Minibinder design against a Bacillota carrier domain-containing protein

The target was a carrier domain-containing protein from Bacillota.

Target sequence: MTIREAILQKIRGYQFVSAPVTGKSNLYTDLGFDSLSFVGLLFQIEEEYGITFGIMEMELCLQVDNLIAMTERKVREQDGNHD

Starting binder sequence: SRTRRSLDFMRENLENIVDKIDDPKVRAELRKEFPEVVDKYADDILNAETADEAKELFKKVEDEIMALAKAKGVSQLILAMIGLVGAKINKALD

Predicted starting complex, target first:
């Protein structure tokens, strides 16, 4: 399963999400996330992929495409670092 | 120590979070008040005997920071940033 598919599946798994989830969706204004559920989603992604979201990166992550792209980039950077 | 690094992490990130607050009056007030909350617990945090004790103290700091931020009417994004700082500290002390 691609990172894109996995993240979309996680977002769709939230009970309050009833609108279609697209790459253009905003988690707050389109999908009904609040501060608690947003933190939960990011933590879920961090745990699955072993990556870290910076606190100041959170605003960009409100749009689904940006969240996916940032996750893909961080995973790629992690794989290229072989200590 | 991990508790000292977590305290430094909290101080730095709270300062950065406050700087993103749009309302200049709220920003100035919280720029003063957030460090006061952290400083109130700092010695207890550094003297904590167990990881669980440190976690409880950091949670008290987070709860007071969150209450102050909510009372000032900051955005959901600001509240989420504060929450993620707390979550990362809790994980780091596992």
């Amino acid at each position: 399963m691609t990172i894109r598919e996995a993240i979309l599946q996680k977002i769709r798994g939230y009970q309050f999400v009833s609108a279609p989830v697209t790459g253009k969706s905003n988690l707050y204004t389109d999908l009904g996330f609040d501060s608690l559920s947003f933190v939960g989603l990011l933590f879920q992604i961090e745990e699955e992929y072993g990556i870290t979201f910076g606190i100041m990166e959170m605003e960009l992550c409100l749009q689904v495409d940006n969240l996916i792209a940032m996750t893909e980039r961080k995973v790629r950077e992690q794989d290229g670092n072989h200590d | 120590s991990r508790t000292r690094r977590s305290l430094d992490f909290m101080r730095e990130n709270l300062e950065n979070i406050v700087d993103k607050i749009d309302d200049p009056k709220v920003r100035a007030e919280l720029r003063k008040e957030f460090p006061e909350v952290v400083d109130k617990y700092a010695d207890d945090i550094l003297n904590a005997e167990t990881a669980d004790e440190a976690k409880e103290l950091f949670k008290k700091v987070e709860d007071e920071i969150m209450a102050l931020a909510k009372a000032k009417g900051v955005s959901q994004l600001i509240l989420a940033m504060i929450g993620l700082v707390g979550a990362k500290i809790n994980k780091a002390l596992d």

All structures were modeled, and the effects on binding are estimates that have not been tested experimentally.

The first candidate combined Ile17 to Leu in the binder's first helix with Leu77 to Phe and Ala80 to Ser in its fourth. The original residues touched the target's Ile55, its Met58 and Glu59, and its Ser35, respectively. This was a much poorer predicted binder, and the starting design remained the running best. No reliable complex emerged, and the loss could not be assigned to any one mutation.

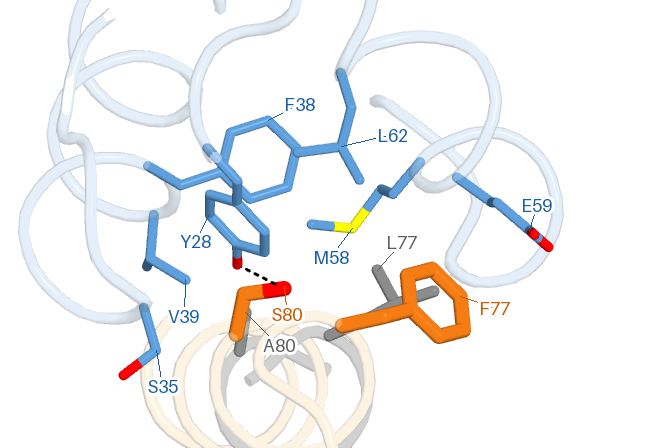
Leu77 to Phe and Ala80 to Ser near the target's Ser35, Met58 and Glu59, with old side chains gray, new ones orange and target residues blue. The close-ups each come from a single predicted structure, whose polar contacts are dashed; the text follows the consensus of the predictions, so the two can differ.

Met81 to Phe replaced a fourth-helix residue that lay against the target's Ile55, Met56 and Met58. The predicted loss was large, and the mutation was dropped. The binder could no longer be placed with confidence. Methionine can bend around its neighbors, and a rigid ring probably could not fit the same space.

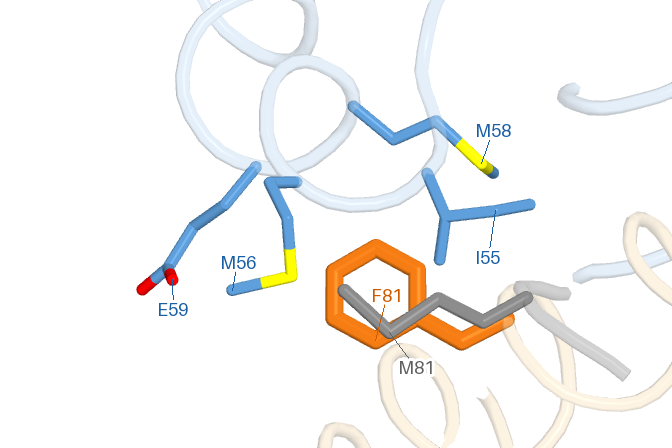
Met81 to Phe beside the target's Ile55, Met56 and Met58.

Gln76 to Glu altered a fourth-helix residue that rested on the target's Tyr28 and hydrogen-bonded to both Tyr28 and Ser35. Predicted binding was essentially unchanged, so Gln76 stayed. Glutamate kept the same contacts, suggesting that its similar shape and ability to accept hydrogen bonds mattered more than its charge.

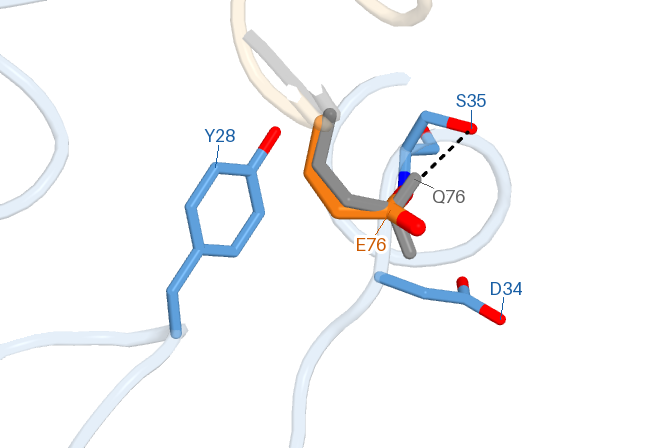
Gln76 to Glu with the target's Tyr28, Asp34 and Ser35.

Leu84 to Glu changed the fourth-helix residue that met the target's Val39, Ile55 and Met58. It was predicted to diminish binding sharply and was discarded. The modeled binding mode became uncertain, probably because a carboxylate would have to shed water to sit among nonpolar side chains.

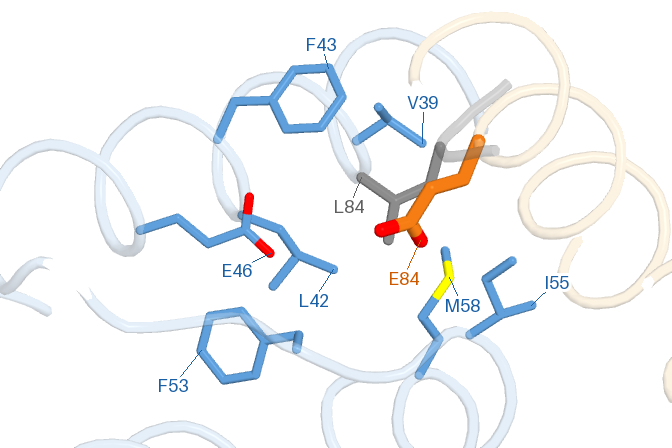
Leu84 to Glu among the target's Val39, Leu42, Ile55 and Met58.

One residue along, Val85 to Leu enlarged a side chain touching the target's Ile55. The candidate was about level with the running best in predicted binding and was not kept. Leucine still met Ile55, and the binder's Leu84 and Ala87 picked up the target's Phe43. Either aliphatic residue seemed adequate here.

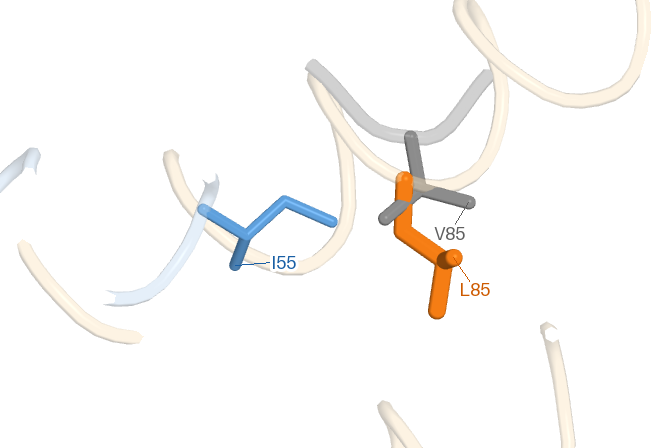
Val85 to Leu next to the target's Ile55.

Lys88 to Leu replaced a fourth-helix residue that formed a salt bridge with the target's Glu46, hydrogen-bonded to the backbone of Phe53 and leaned on Ile55. The result was a far poorer predicted binder, so Lys88 was retained. There was no dependable model of the complex. Leucine can mimic lysine's hydrocarbon stem but lacks its charged tip, which likely anchored this part of the helix.

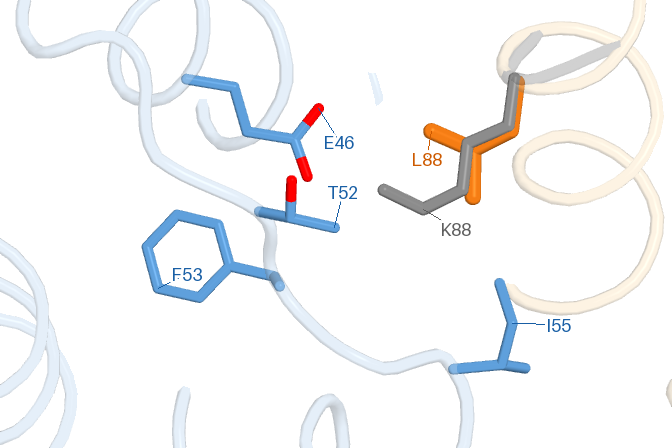
Lys88 to Leu, laid onto the earlier design's pose, near the target's Glu46, Phe53 and Ile55.

Leu77 to Trp put a large ring where leucine had touched the target's Met58 and Glu59. A large predicted loss followed, and the mutation was set aside. The binder found no well-defined position on the target. Tryptophan may have been too bulky, which would also fit the result of the earlier combination containing Phe77.

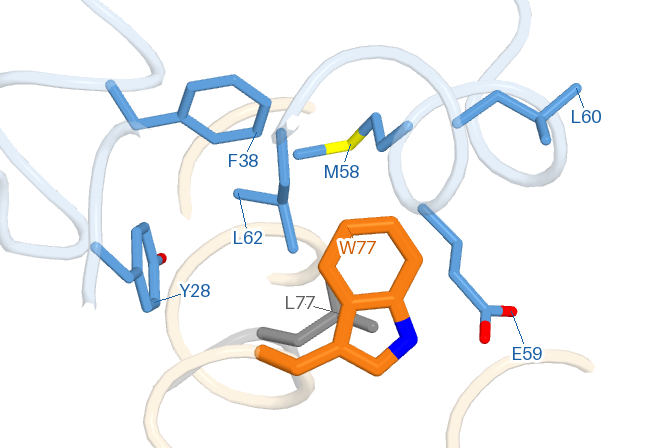
Leu77 to Trp near the target's Tyr28, Met58, Glu59 and Leu62.

Leu79 to Ile rearranged a fourth-helix side chain that only grazed the target's Ser35. It was predicted to boost binding, and the candidate became the running best. Ile79 made firmer contact with Ser35, although the binder's Gln76 lost a hydrogen bond to that serine. Branching closer to the backbone may have put isoleucine's bulk within easier reach of the target.

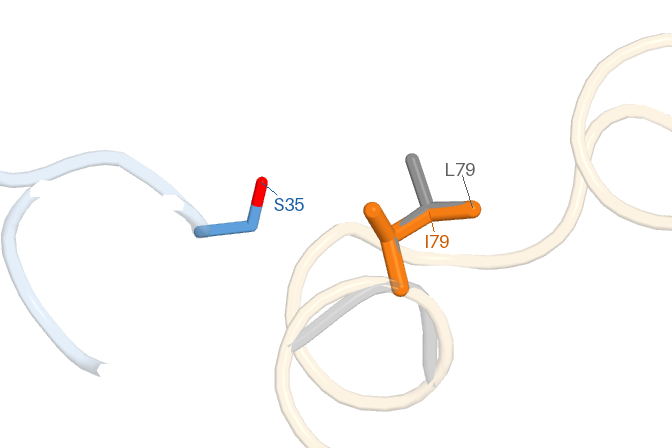
Leu79 to Ile beside the target's Ser35.

With Ile79 in place, Ala80 to Met lengthened the neighboring residue, which also sat against the target's Ser35. This was a poorer predicted binder and was not carried forward. Methionine reached Tyr28 and Asp34 as well as Ser35, but the binder's Gln76 lost its backbone hydrogen bond with Tyr28 and its contact with Asp34, and Leu77 came away from Met58. The longer side chain probably wedged this end of the helix out of position, outweighing the contacts gained elsewhere.

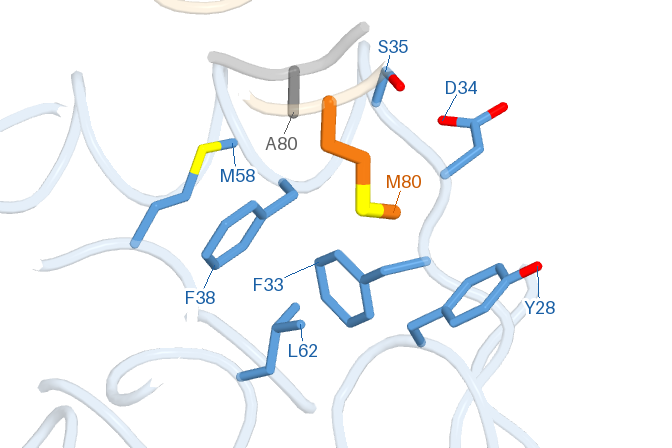
Ala80 to Met with the target's Tyr28, Asp34 and Ser35.

Leu84 to Phe placed an aromatic ring where leucine had contacted the target's Val39, Ile55 and Met58. It brought a predicted gain and joined Ile79 in the running best. Phenylalanine kept those partners and extended to Leu42, Phe43 and Phe53. The ring appeared to fill a hydrophobic pocket that leucine had only partly occupied.

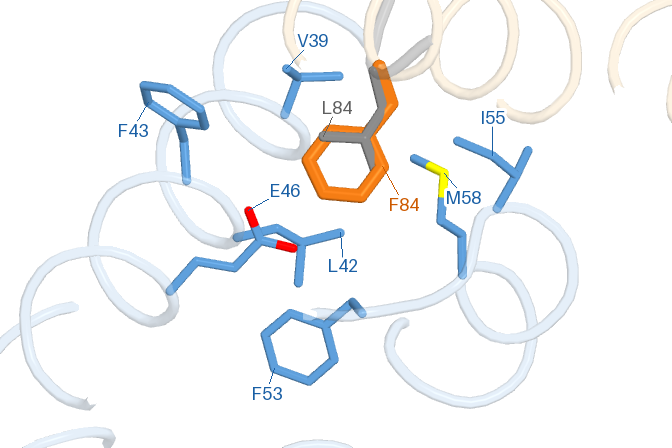
Leu84 to Phe amid the target's Val39, Leu42, Phe43, Phe53, Ile55 and Met58.

In the first helix, Asn16 to Asp added a charge to a residue lying against the target's Met56. Predicted binding hardly moved, and Asn16 was kept. Aspartate held the same contact, and the binder's Lys20 also settled against Met56. The similar size of the two residues probably made them interchangeable.

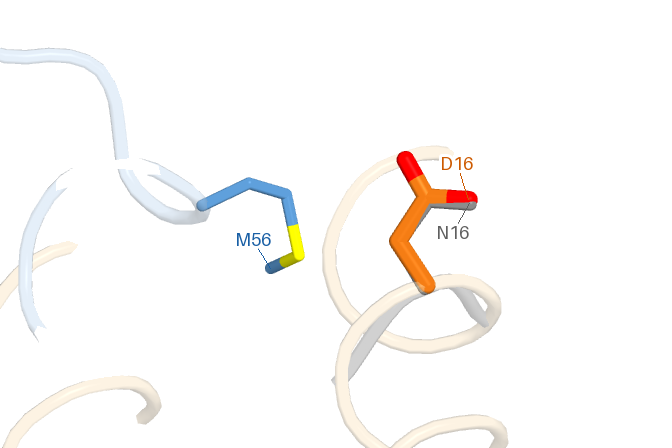
Asn16 to Asp next to the target's Met56.

Phe9 to Trp enlarged a first-helix ring that just brushed the target's Ile55. The candidate was neither a better nor a poorer predicted binder, and the running best stood. Tryptophan made fuller contact with Ile55 while the binder's Asn13 lost its own, so one contact may simply have replaced another.

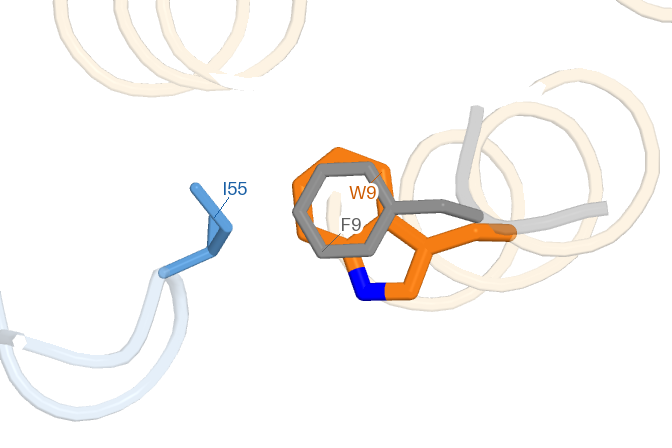
Phe9 to Trp beside the target's Ile55.

Phe84 to Trp enlarged the ring enclosed by the target's Val39, Leu42, Phe43, Phe53, Ile55 and Met58. Predicted binding was greatly diminished, and Phe84 stayed. Tryptophan touched Glu46 in place of Phe53. Around it, the binder's Met81 lost Met56, Val85 lost Ile55, and Lys88 lost its hydrogen bond to the Phe53 backbone. The pocket apparently had room for phenylalanine, whereas the larger ring disturbed the seating of the helix.

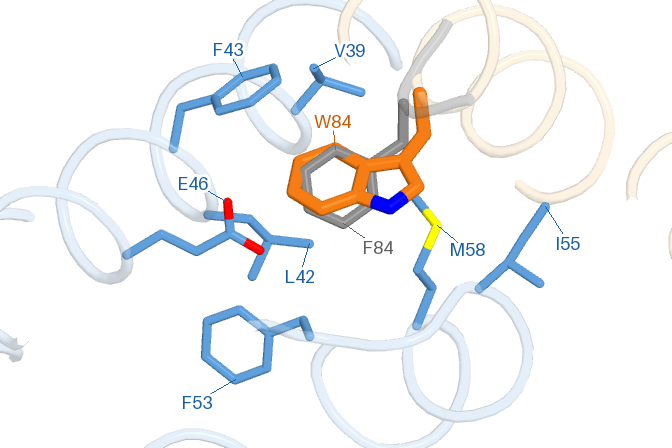
Phe84 to Trp among the target's Val39, Leu42, Phe43, Glu46, Phe53 and Ile55.

Another candidate combined Gly83 to Ala and Ala87 to Leu in the fourth helix with Asp94 to Ser at the C-terminus. Of the original residues, only Ala87 had a steady contact, with the target's Phe43. The combination was a better predicted binder, and all three mutations entered the running best. Leu87 lay against Phe43, Ala83 lightly touched Val39, and Ser94 made no lasting contact. Leucine may have covered Phe43 more fully, and alanine favors a helix more than glycine does, but the contributions were not separated.

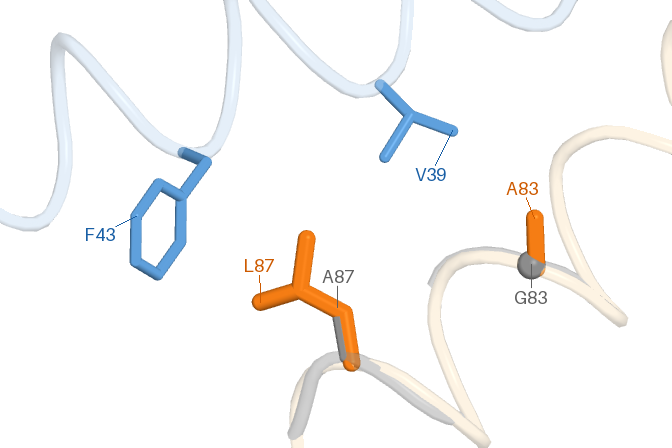
Gly83 to Ala and Ala87 to Leu facing the target's Val39 and Phe43.

Asn13 to Ile in the first helix was then tried together with Leu77 to Ile and Met81 to Trp. Asn13 had touched the target's Ile55, Leu77 its Met58 and Glu59, and Met81 its Ile55, Met56 and Met58. The predicted loss was severe, and none of the mutations was kept. The complex could not be modeled with confidence, and this candidate alone did not show which mutation was responsible.

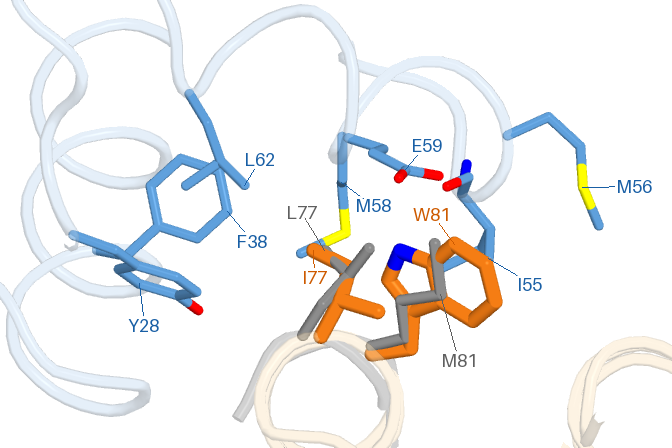
Leu77 to Ile and Met81 to Trp near the target's Ile55, Met56, Met58 and Glu59.

Ala83 to Ser added a hydroxyl to a binder residue in marginal contact with the target's Val39. It made no appreciable difference to predicted binding, so Ala83 remained. Serine touched Val39 just as lightly, suggesting that either small residue could serve.

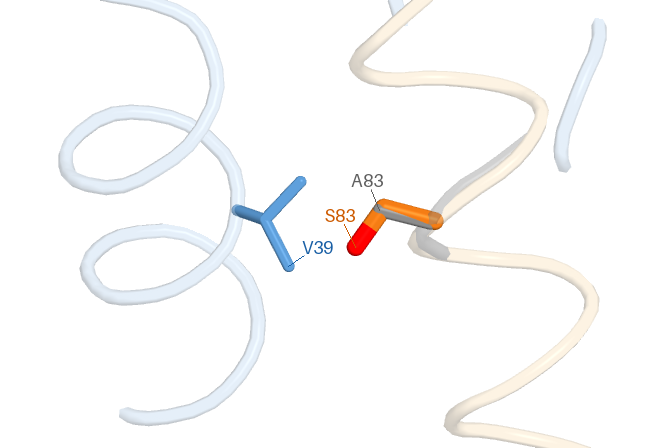
Ala83 to Ser near the target's Val39.

Leu87 to Ile shifted the branch of the binder side chain resting on the target's Phe43. The two designs were comparable predicted binders, and Leu87 was retained. Isoleucine met Val39 as well as Phe43, but the extra contact brought no evident benefit, perhaps because both isomers covered a similar amount of nonpolar surface.

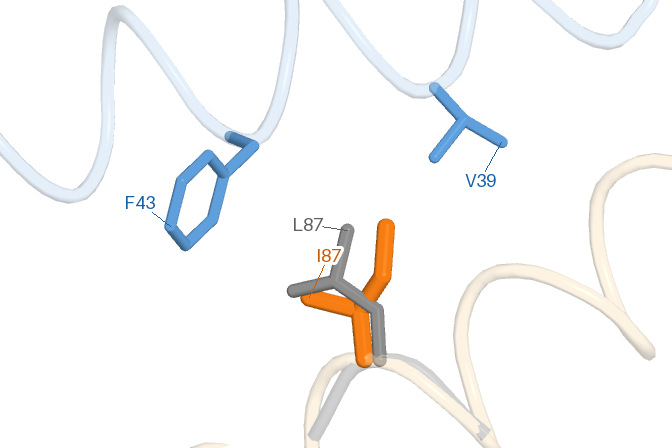
Leu87 to Ile with the target's Val39 and Phe43.

Met81 to Trp was tried alone, replacing the methionine that lay across the target's Ile55, Met56 and Met58. It was predicted to diminish binding greatly and was dropped. Tryptophan hydrogen-bonded to the Ile55 backbone and still touched Ile55 and Met58, but lost Met56. The binder's Gln76 gained a hydrogen bond to the Ser35 backbone, while Asn13 left Ile55, Leu77 left Met58, and Lys20 lost its salt bridge with Glu59. As with phenylalanine, a rigid ring seemed a poor fit here, and this mutation could have accounted for the loss in the earlier combination containing it.

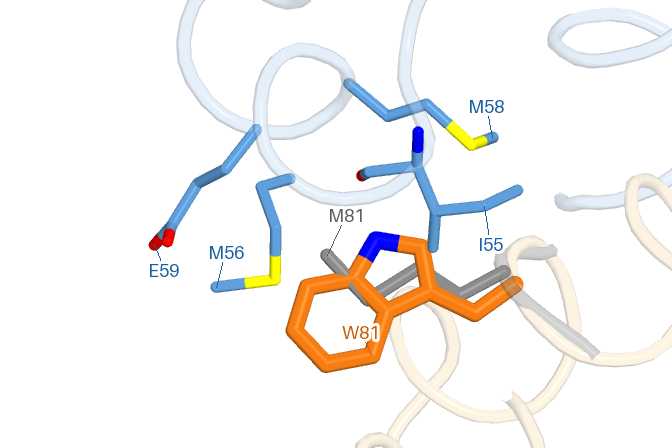
Met81 to Trp beside the target's Ile55, Met56, Met58 and Glu59.

The best design overall carried Leu79 to Ile, Gly83 to Ala, Leu84 to Phe, Ala87 to Leu and Asp94 to Ser. It was a far better predicted binder than the starting design, and its interface was modeled with confidence.

Final binder sequence: SRTRRSLDFMRENLENIVDKIDDPKVRAELRKEFPEVVDKYADDILNAETADEAKELFKKVEDEIMALAKAKGVSQLIIAMIAFVGLKINKALS

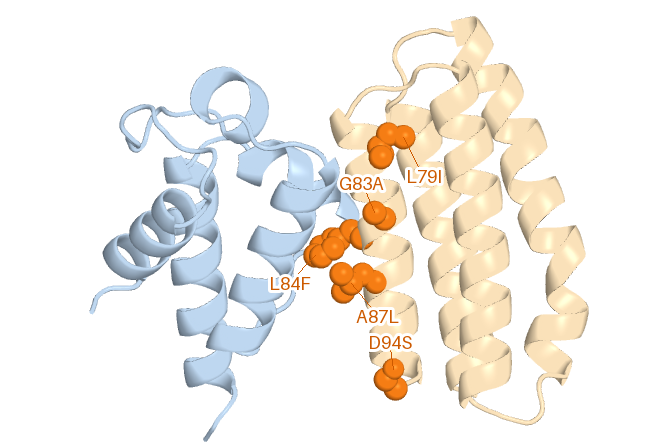
The whole final complex, with the target pale blue, the binder pale orange and side chains that differ from the start as orange spheres.

Overall, the predictions favored a closely fitted, largely nonpolar face on the binder's fourth helix. At position 84 they favored phenylalanine, in the pocket lined by the target's Val39, Leu42, Phe53, Ile55 and Met58. They favored flexible methionine at 81 and leucine at 77 against the target's stretch from Ile55 to Glu59, and isoleucine at 79 and a small alanine at 80 against its Ser35. Valine or leucine served at 85, leucine or isoleucine at 87, and alanine or serine at 83.

Polar contacts flanked that face. The predictions favored keeping the binder's Lys88 for the target's Glu46 and Phe53 backbone, and accepted glutamine or glutamate at 76 near its Tyr28 and Ser35. The salt bridges from the binder's Lys20 to Glu59 and Lys91 to Glu47 were present in the final model, though neither lysine was mutated. The first helix covered the target's Ile55 and Met56 and tolerated conservative mutations at 9 and 16. The predictions argued against aromatic rings at 77 or 81, a long side chain at 80, glutamate or tryptophan at 84, and removing the charge at 88. Extra bulk was disfavored wherever it displaced neighboring contacts, even when it made new ones.